# Mutating a nanobody against a universal stress protein

The target was a universal stress protein from Alphaproteobacteria: MFKKILHANDGSEGAFRALAEAIEIAKLHGAELHMVSVEEIQWMPGSREEVIGEKELKNHRFEDAIKRAKRQAKKQKLEITTHLLIGHPVKAISEFAKQKGFDVLVIGYVGHSRLHDMLIGGTAERLVRLAPCTVIVVK

The starting binder was a nanobody, numbered here sequentially rather than by an antibody scheme: QVQLAESGGGLVQPGGSLRLSCSASGGDSYIGIMGWYRQAPGKQRELVASIIVWDSDDTNYADSVKGRFTISRDNVEKRVYLEMNNLKPEDTAVYYCNARDFEGQYWGQGTQVTVSS

Predicted structure:
């Protein structure tokens, strides 16, 4: 029985279709619903501090996605807890799900990222293989 | 509010080893990067090593410490370690733990490392 649900969201429309399903599953099971987004930081030779600089951290791209997700869950009378991580999407989501004891991971089949792929087949496929829990892929 | 606690500094002879530890506590902030900086007398604070918390294979080292120092983290807690091997007199400094989230940076109070005969 699903009690603690994690939804990974990269800001794409496919991610929000997956969120809609995650909300329905959470309602049906009376489960906690959490959403996670992962910001990637790339290291550049000789300038790693400058790449990770405050500008990128302060201007994280998921602010609108988080607001949208909270509005969507509120319309269904469901509280959603949101998380923002730094790291590689597959590694970070997998480790977060394990460390926080999530029962199920809900992801979109198609995703999109300008910095690195949470994309089609690659990210979803690796999460299906590597996540420490049941994975639901929403098409 | 995030608080950082360092330990493990001290006096050591050249060629010796030390292990620094730093733990983050307090607040609900989501720390994404942890690391170590050092400041020697009369010099600016410089990066020694850093690690991305949710991607612990992603580490960064100053050229002067590569191959001698190793940063690692506890996989369940926001705690990081700096293993310092083959220490040299030029490694003498106050070592500061640093943590970063999307709100800003946090600093420890520092721990003295002295490499001397």
């Amino acid at each position: 029985m699903f009690k603690k649900i994690l939804h990974a969201n990269d800001g794409s429309e496919g991610a929000f279709r997956a969120l809609a399903e995650a909300i329905e599953i959470a309602k049906l099971h009376g489960a906690e619903l959490h959403m996670v987004s992962v910001e990637e930081i790339q290291w550049m030779p000789g300038s790693r501090e400058e790449v990770i600089g405050e500008k990128e951290l302060k201007n994280h791209r998921f602010e609108d996605a988080i607001k949208r997700a909270k509005r969507q869950a509120k319309k269904q009378k469901l509280e959603i807890t949101t998380h923002l991580l730094i790291g590689h999407p597959v590694k970070a989501i997998s480790e977060f799900a394990k460390q926080k004891g999530f029962d199920v991971l809900v992801i979109g089949y198609v995703g999109h990222s300008r910095l690195h792929d949470m994309l089609i087949g690659g990210t979803a496929e690796r999460l299906v293989r590597l996540a420490p829990c049941t994975v639901i892929v929403v098409k | 509010q995030v608080q950082l606690a360092e330990s493990g500094g001290g006096l050591v002879q050249p060629g010796g080893s030390l292990r620094l530890s730093c733990s983050a506590s307090g607040g609900d902030s989501y720390i994404g990067i942890m690391g170590w900086y050092r400041q020697a007398p009369g010099k600016q604070r410089e990066l020694v090593a850093s690690i991305i918390v949710w991607d612990s294979d992603d580490t960064n080292y100053a050229d002067s410490v590569k191959g001698r120092f190793t940063i690692s983290r506890d996989n369940v807690e926001k705690r990081v370690y700096l293993e310092m091997n083959n220490l040299k007199p030029e490694d003498t400094a106050v070592y500061y733990c640093n943590a970063r989230d999307f709100e800003g940076q946090y600093w420890g109070q520092g721990t003295q490392v002295t490499v001397s005969s």

The site centred on the target's H83–I86 strand and neighbouring helices. In the binder's CDR1, Y30 lay against target H83. In CDR2, W54 sat between target L85 and the helix bearing A92, E95, F96 and Q99, while D55 and D57 paired with target K91. In CDR3, F102 nestled among target E39, L57, H60, L84 and I86.

All structures and effects came from computing and comparing predicted interfaces, not from measurement.

## Y30V+D58N

Binder Y30 rested on target H83, and D58 grazed target W43. Per the model, binding moved upward from the start. V30 only brushed target L84 and L85, but N58 hydrogen-bonded to W43. Binder S50 also met W43, and binder R73 bonded to target Q99. These additions may explain the gain, though neither mutation was tested alone. This became the working design.

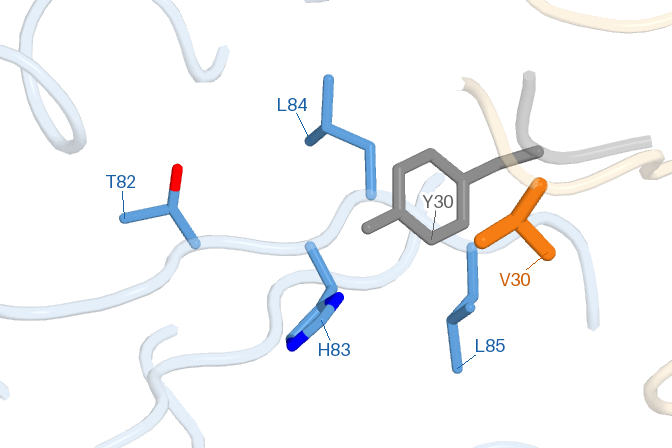
Y30V beside target T82–L85, with the old side chain gray, the new one orange and target residues blue. In every panel, a dashed line is a polar contact in that particular model; the discussion ignores those that don't recur across predictions.

## D55V

Binder D55 touched target G87, formed a salt bridge with K91 and hydrogen-bonded to the H88 backbone. With valine there, the binder was predicted to hold the target far more loosely. No reliable pose emerged, plausibly because valine can make neither polar interaction.

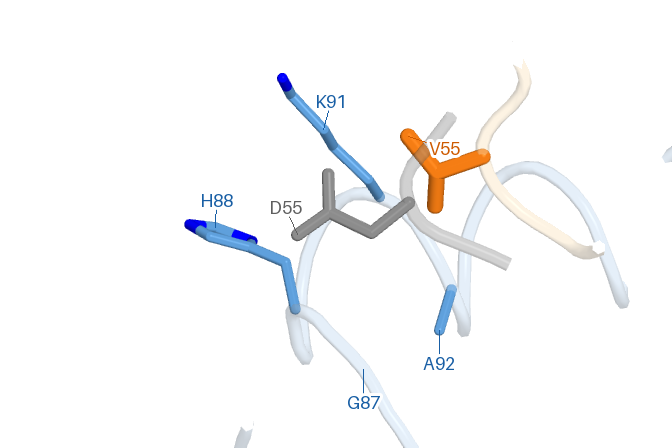
D55V near target G87, H88, K91 and A92.

## Q105H

Binder Q105 skimmed target E54. Introducing histidine left predicted binding essentially intact. H105 only grazed target E50 and E54, suggesting a peripheral position, and glutamine stayed.

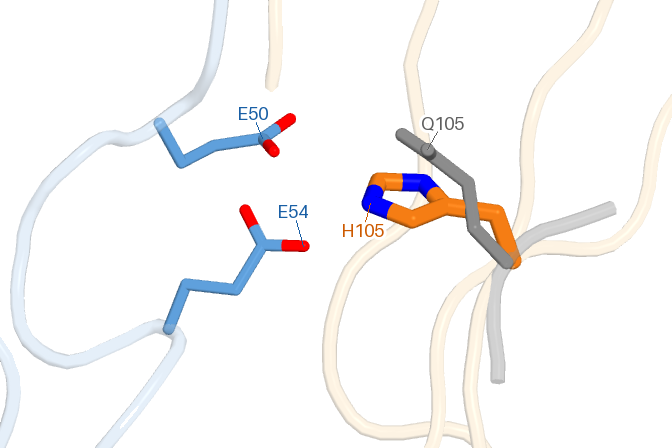
Q105H near target E50 and E54.

## G32T+D55Y

Binder G32 lay just within reach of target I86, while D55 held target H88 and K91. Set against the working design, this was a far weaker predicted binder, with no dependable placement. Losing the carboxylate could have sufficed, as with D55V, so threonine's effect remained unknown.

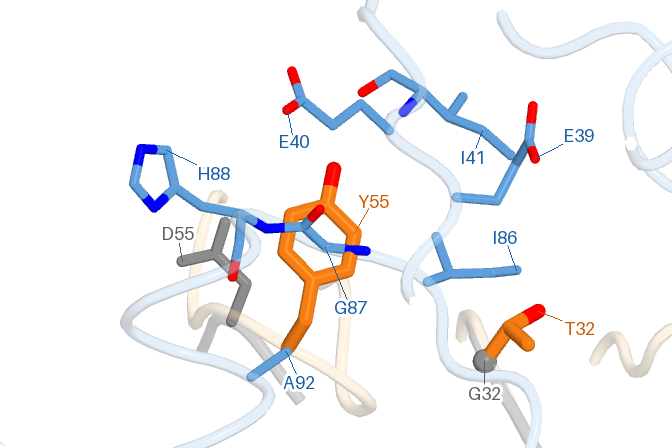
G32T+D55Y laid onto the earlier pose, near target E39–I41 and I86–H88.

## I33G

Binder I33 packed against the target's I52 and I86. Modelled binding moved downward with glycine. G33 merely brushed target W43, and although binder R100 gained contact with that ring, N58 and N60 lost theirs. The bond from binder R73 to target Q99 also went. Removing the side chain probably cost hydrophobic packing and loosened CDR1.

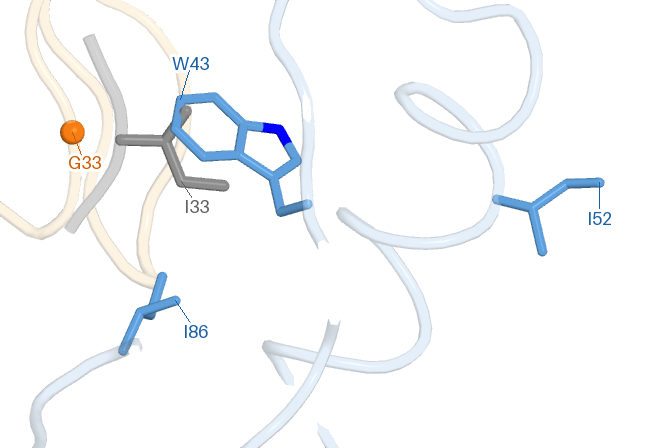
I33G near target W43, I52 and I86.

## D55P

Proline replaced binder D55, the partner of target K91 and the H88 backbone. The binder was then expected to bind far more loosely, and could not be placed with confidence. Proline may have strained the loop, but the missing carboxylate was the simplest explanation shared with valine and tyrosine.

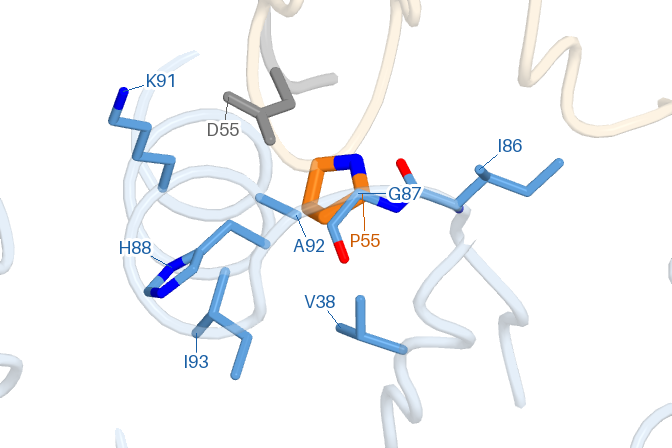
D55P laid onto the earlier pose, near target G87, H88 and K91.

## I33M+I52M

Both binder isoleucines touched target I86, with I33 also on target I52 and binder I52 on target W43. Introducing the methionines lowered predicted binding. The pose shifted, putting M33 on target W43 and M52 on target I41 and I86, while binder F102 lost target L57 and R73 lost target Q99. Longer, more flexible chains may have fitted less well despite remaining hydrophobic.

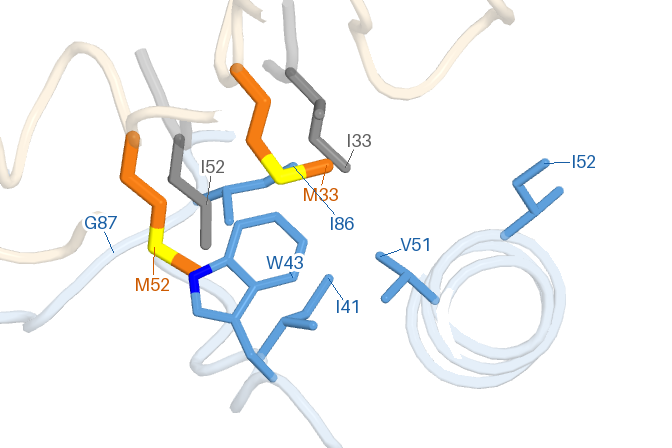
I33M+I52M near target I41, W43, I52 and I86.

## G32S+W54S

Binder G32 grazed target I86, while W54 spanned target L85 and the adjacent helix. The variant was predicted to be about equivalent to the working design and was not kept. In a shifted pose, S54 touched only target A92 and E95, but S32 hydrogen-bonded to the I86 backbone and binder V30 reached target F96. These gains may have offset losing the indole and the bond from binder D55 to target H88.

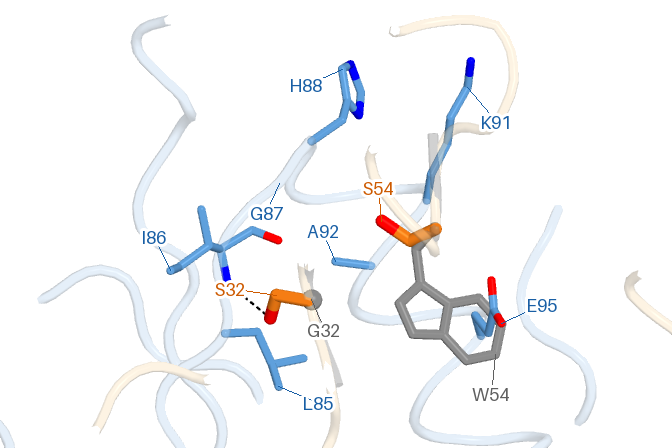
G32S+W54S near target I86, A92 and E95, with the old binder laid onto the new pose.

## I52L+D57N

Binder I52 lay on target W43 and I86, and D57 paired with target K91. Per the model, binding moved neither clearly up nor down. L52 kept only W43 and N57 had no lasting partner, while binder L47 picked up target R48 and V51. The D57 salt bridge thus seemed dispensable, at least in this combination. Neither mutation was retained.

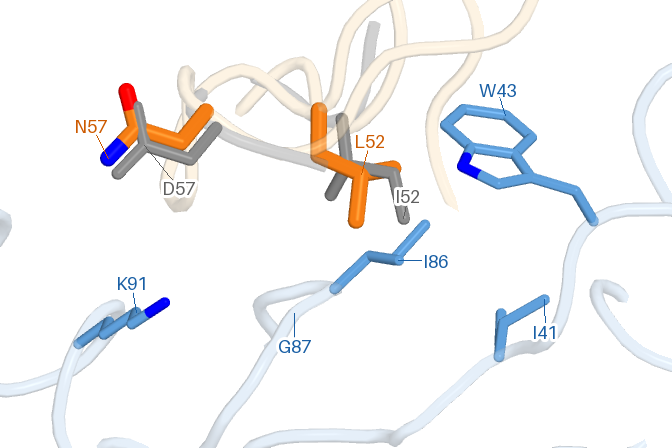
I52L+D57N near target W43, I86 and K91.

## G32R+I52H

Binder G32 and I52 both bordered target I86, the latter also touching W43. Once mutated, the binder held the target far more loosely in the prediction, with no convincing pose. Bulk or polarity beside hydrophobic I86 may have been responsible, at either position.

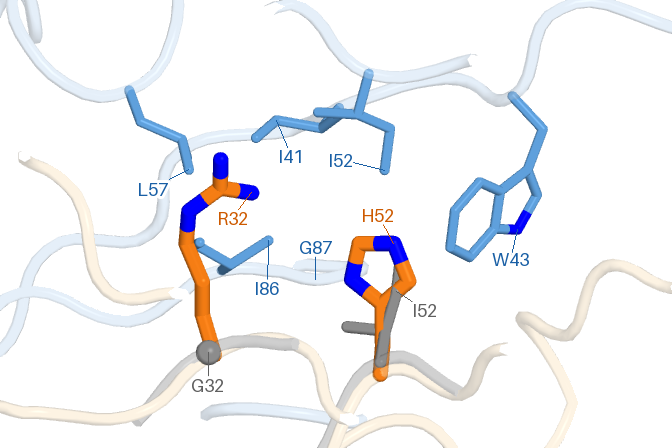
G32R+I52H laid onto the earlier pose, near target W43, L57 and I86.

## V30T+G32D

Binder V30 and G32 lightly touched the target's L84–I86 stretch. Introducing this pair sharply lowered predicted binding and left no trustworthy pose. Burying a carboxylate near these nonpolar residues would probably be costly, though threonine may have contributed.

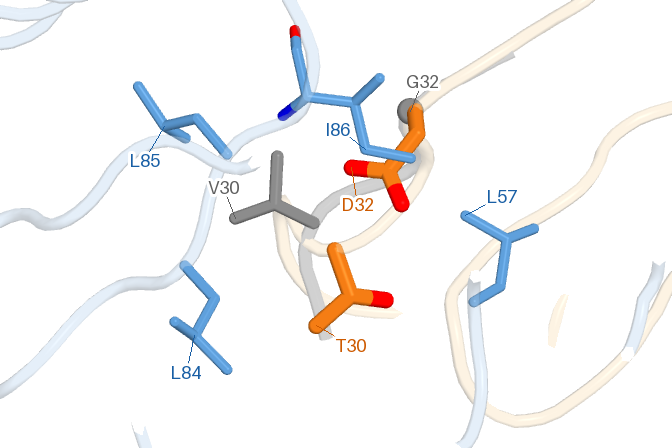
V30T+G32D laid onto the earlier pose, near target L57 and L84–I86.

## W54P+Q105L

Binder W54 covered target L85 and the helix, making a backbone hydrogen bond with A92, while Q105 skimmed target E54. The variant was a weaker predicted binder than the working design. The pose moved: P54 met target K91 and E95, L105 met target P45, and binder I52 left target W43 and I86. Proline offers little surface and no backbone NH, which may have mattered.

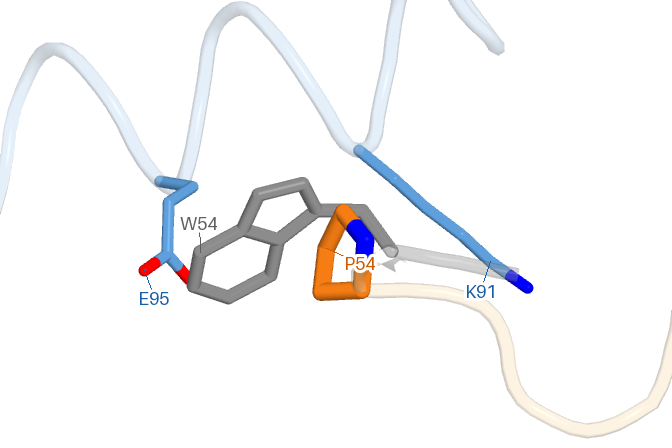
W54P near target K91 and E95, with the old binder laid onto the new pose.

## G32P

Binder G32 made only glancing contact with target I86. With proline, modelled binding moved upward. P32 packed against I86 in a shifted pose, binder V30 reached target F96, and binder I33 and L47 met target P45. Binder S50, I52 and N58 let go of target W43. A compact nonpolar ring probably suited I86 and may have stiffened CDR1. This became the working design.

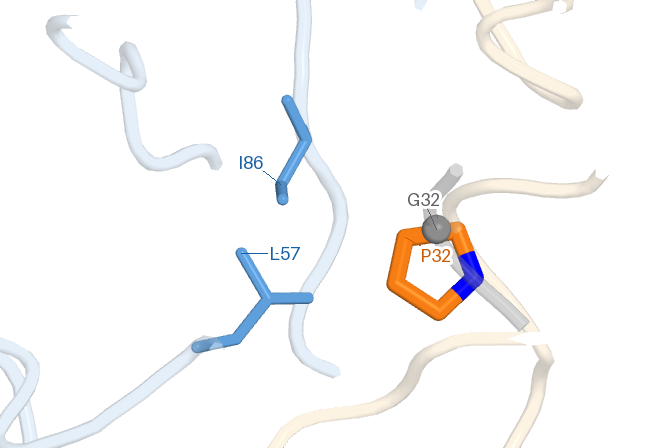
G32P near target L57 and I86.

## W54D+Q105T

Binder W54 now lay against target L85, A92, E95, F96, Q99 and K100, while Q105 had no steady partner. The mutated binder was predicted to bind far more loosely and found no reliable pose. The likelier cause was aspartate, which removed aromatic surface and would bring negative charge near target E95.

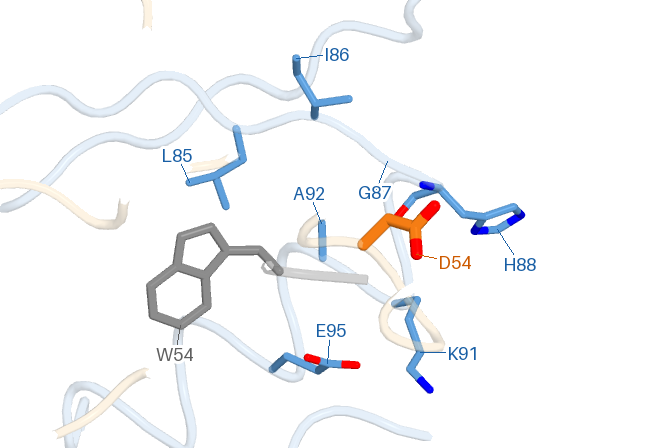
W54D laid onto the earlier pose, near target L85, A92 and E95.

## F102L

Binder F102 occupied the pocket of target E39, L57, H60, L84 and I86. Introducing leucine greatly lowered predicted binding. L102 kept L57, H60 and L84 but lost E39 and I86, suggesting that the pocket needed a broad ring as well as hydrophobicity.

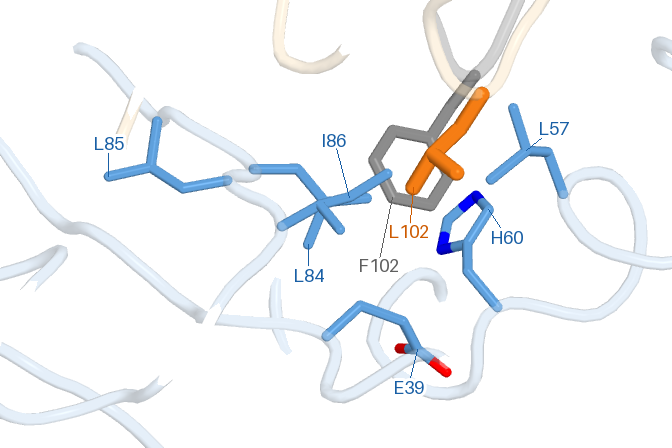
F102L among target E39, L57, H60, L84 and I86.

## D101T+F102W

Binder D101 brushed target L57, beside F102 in its pocket. Set against the working design, the variant was a stronger predicted binder. T101 still only brushed L57, whereas W102 kept the phenylalanine's contacts and hydrogen-bonded to the target's L84 backbone. The larger ring and its NH plausibly supplied the gain, although tryptophan was not tested alone. Both mutations joined the working design.

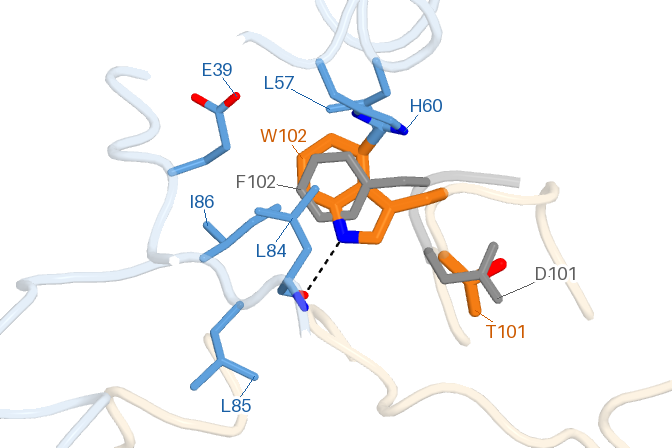
D101T+F102W among target E39, L57, H60, L84 and I86.

## W54E+W102Y

Binder W54 lay on target L85 and the helix, while W102 filled the pocket and bonded to target L84. Computed binding moved steeply downward, with no credible pose. Glutamate may have been repelled by target E95, and tyrosine lacks the indole NH, but their effects could not be separated.

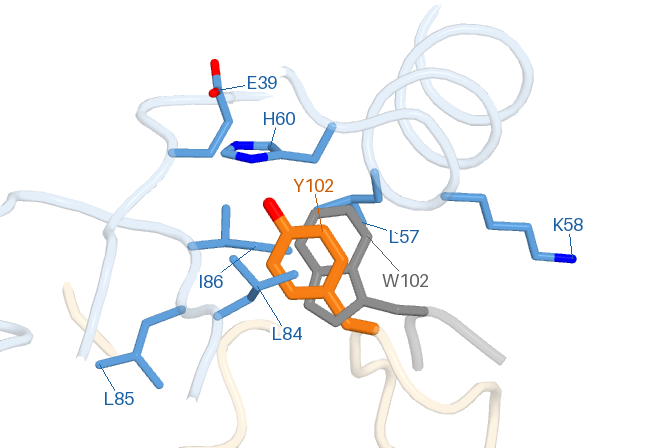
W102Y near target E39, L57, H60 and L84.

## Q105N

Binder Q105 again skimmed target E54. With asparagine, the binder was expected to bind much as before. N105 hydrogen-bonded to the target's G53 backbone and binder Y37 to that of E50, but binder I33 and L47 lost target P45. The exchange apparently brought no net benefit, and glutamine stayed.

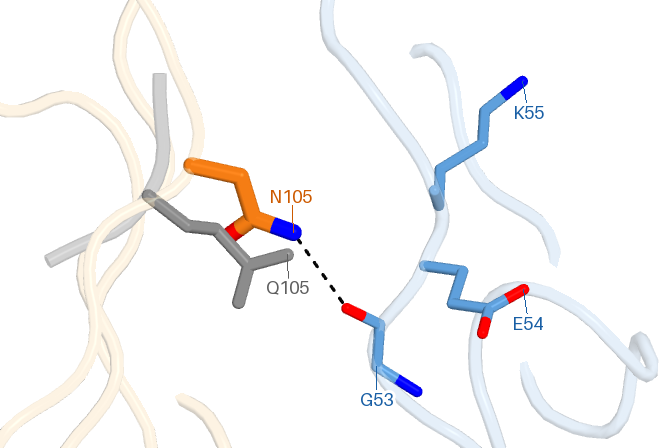
Q105N near target G53, E54 and K55.

## Y30V+G32P+D58N+D101T+F102W

The best design, predicted to bind far better than the start, was: QVQLAESGGGLVQPGGSLRLSCSASGGDSVIPIMGWYRQAPGKQRELVASIIVWDSDNTNYADSVKGRFTISRDNVEKRVYLEMNNLKPEDTAVYYCNARTWEGQYWGQGTQVTVSS

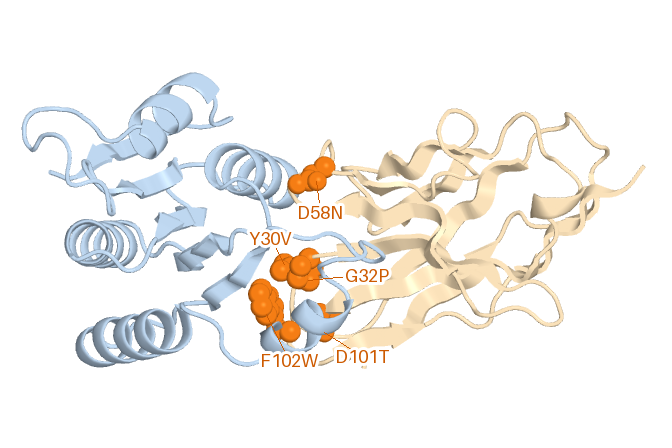
The final complex, with the target pale blue, the binder pale orange and side chains differing from the start as orange spheres.

## What the predictions favored

The predictions favored a large aromatic at binder position 102, best of all tryptophan alongside T101, reaching the target's L84 backbone. They also favored aspartate at 55, facing target H88 and K91. W54 covered target L85 and the helix, although serine was tolerated together with G32S. Around target L85 and I86, the preferred binder residues were nonpolar: V30, P32, I33 and I52. N58 came with an improvement but later lost its hydrogen bond, while positions 57 and 105 seemed to matter less.

The clearest changes to avoid in the binder were replacing D55, shrinking 102 to leucine and stripping 33 to glycine. On the less certain evidence of paired mutations, the predictions also disfavored charge at 32 and an acidic residue or proline at 54.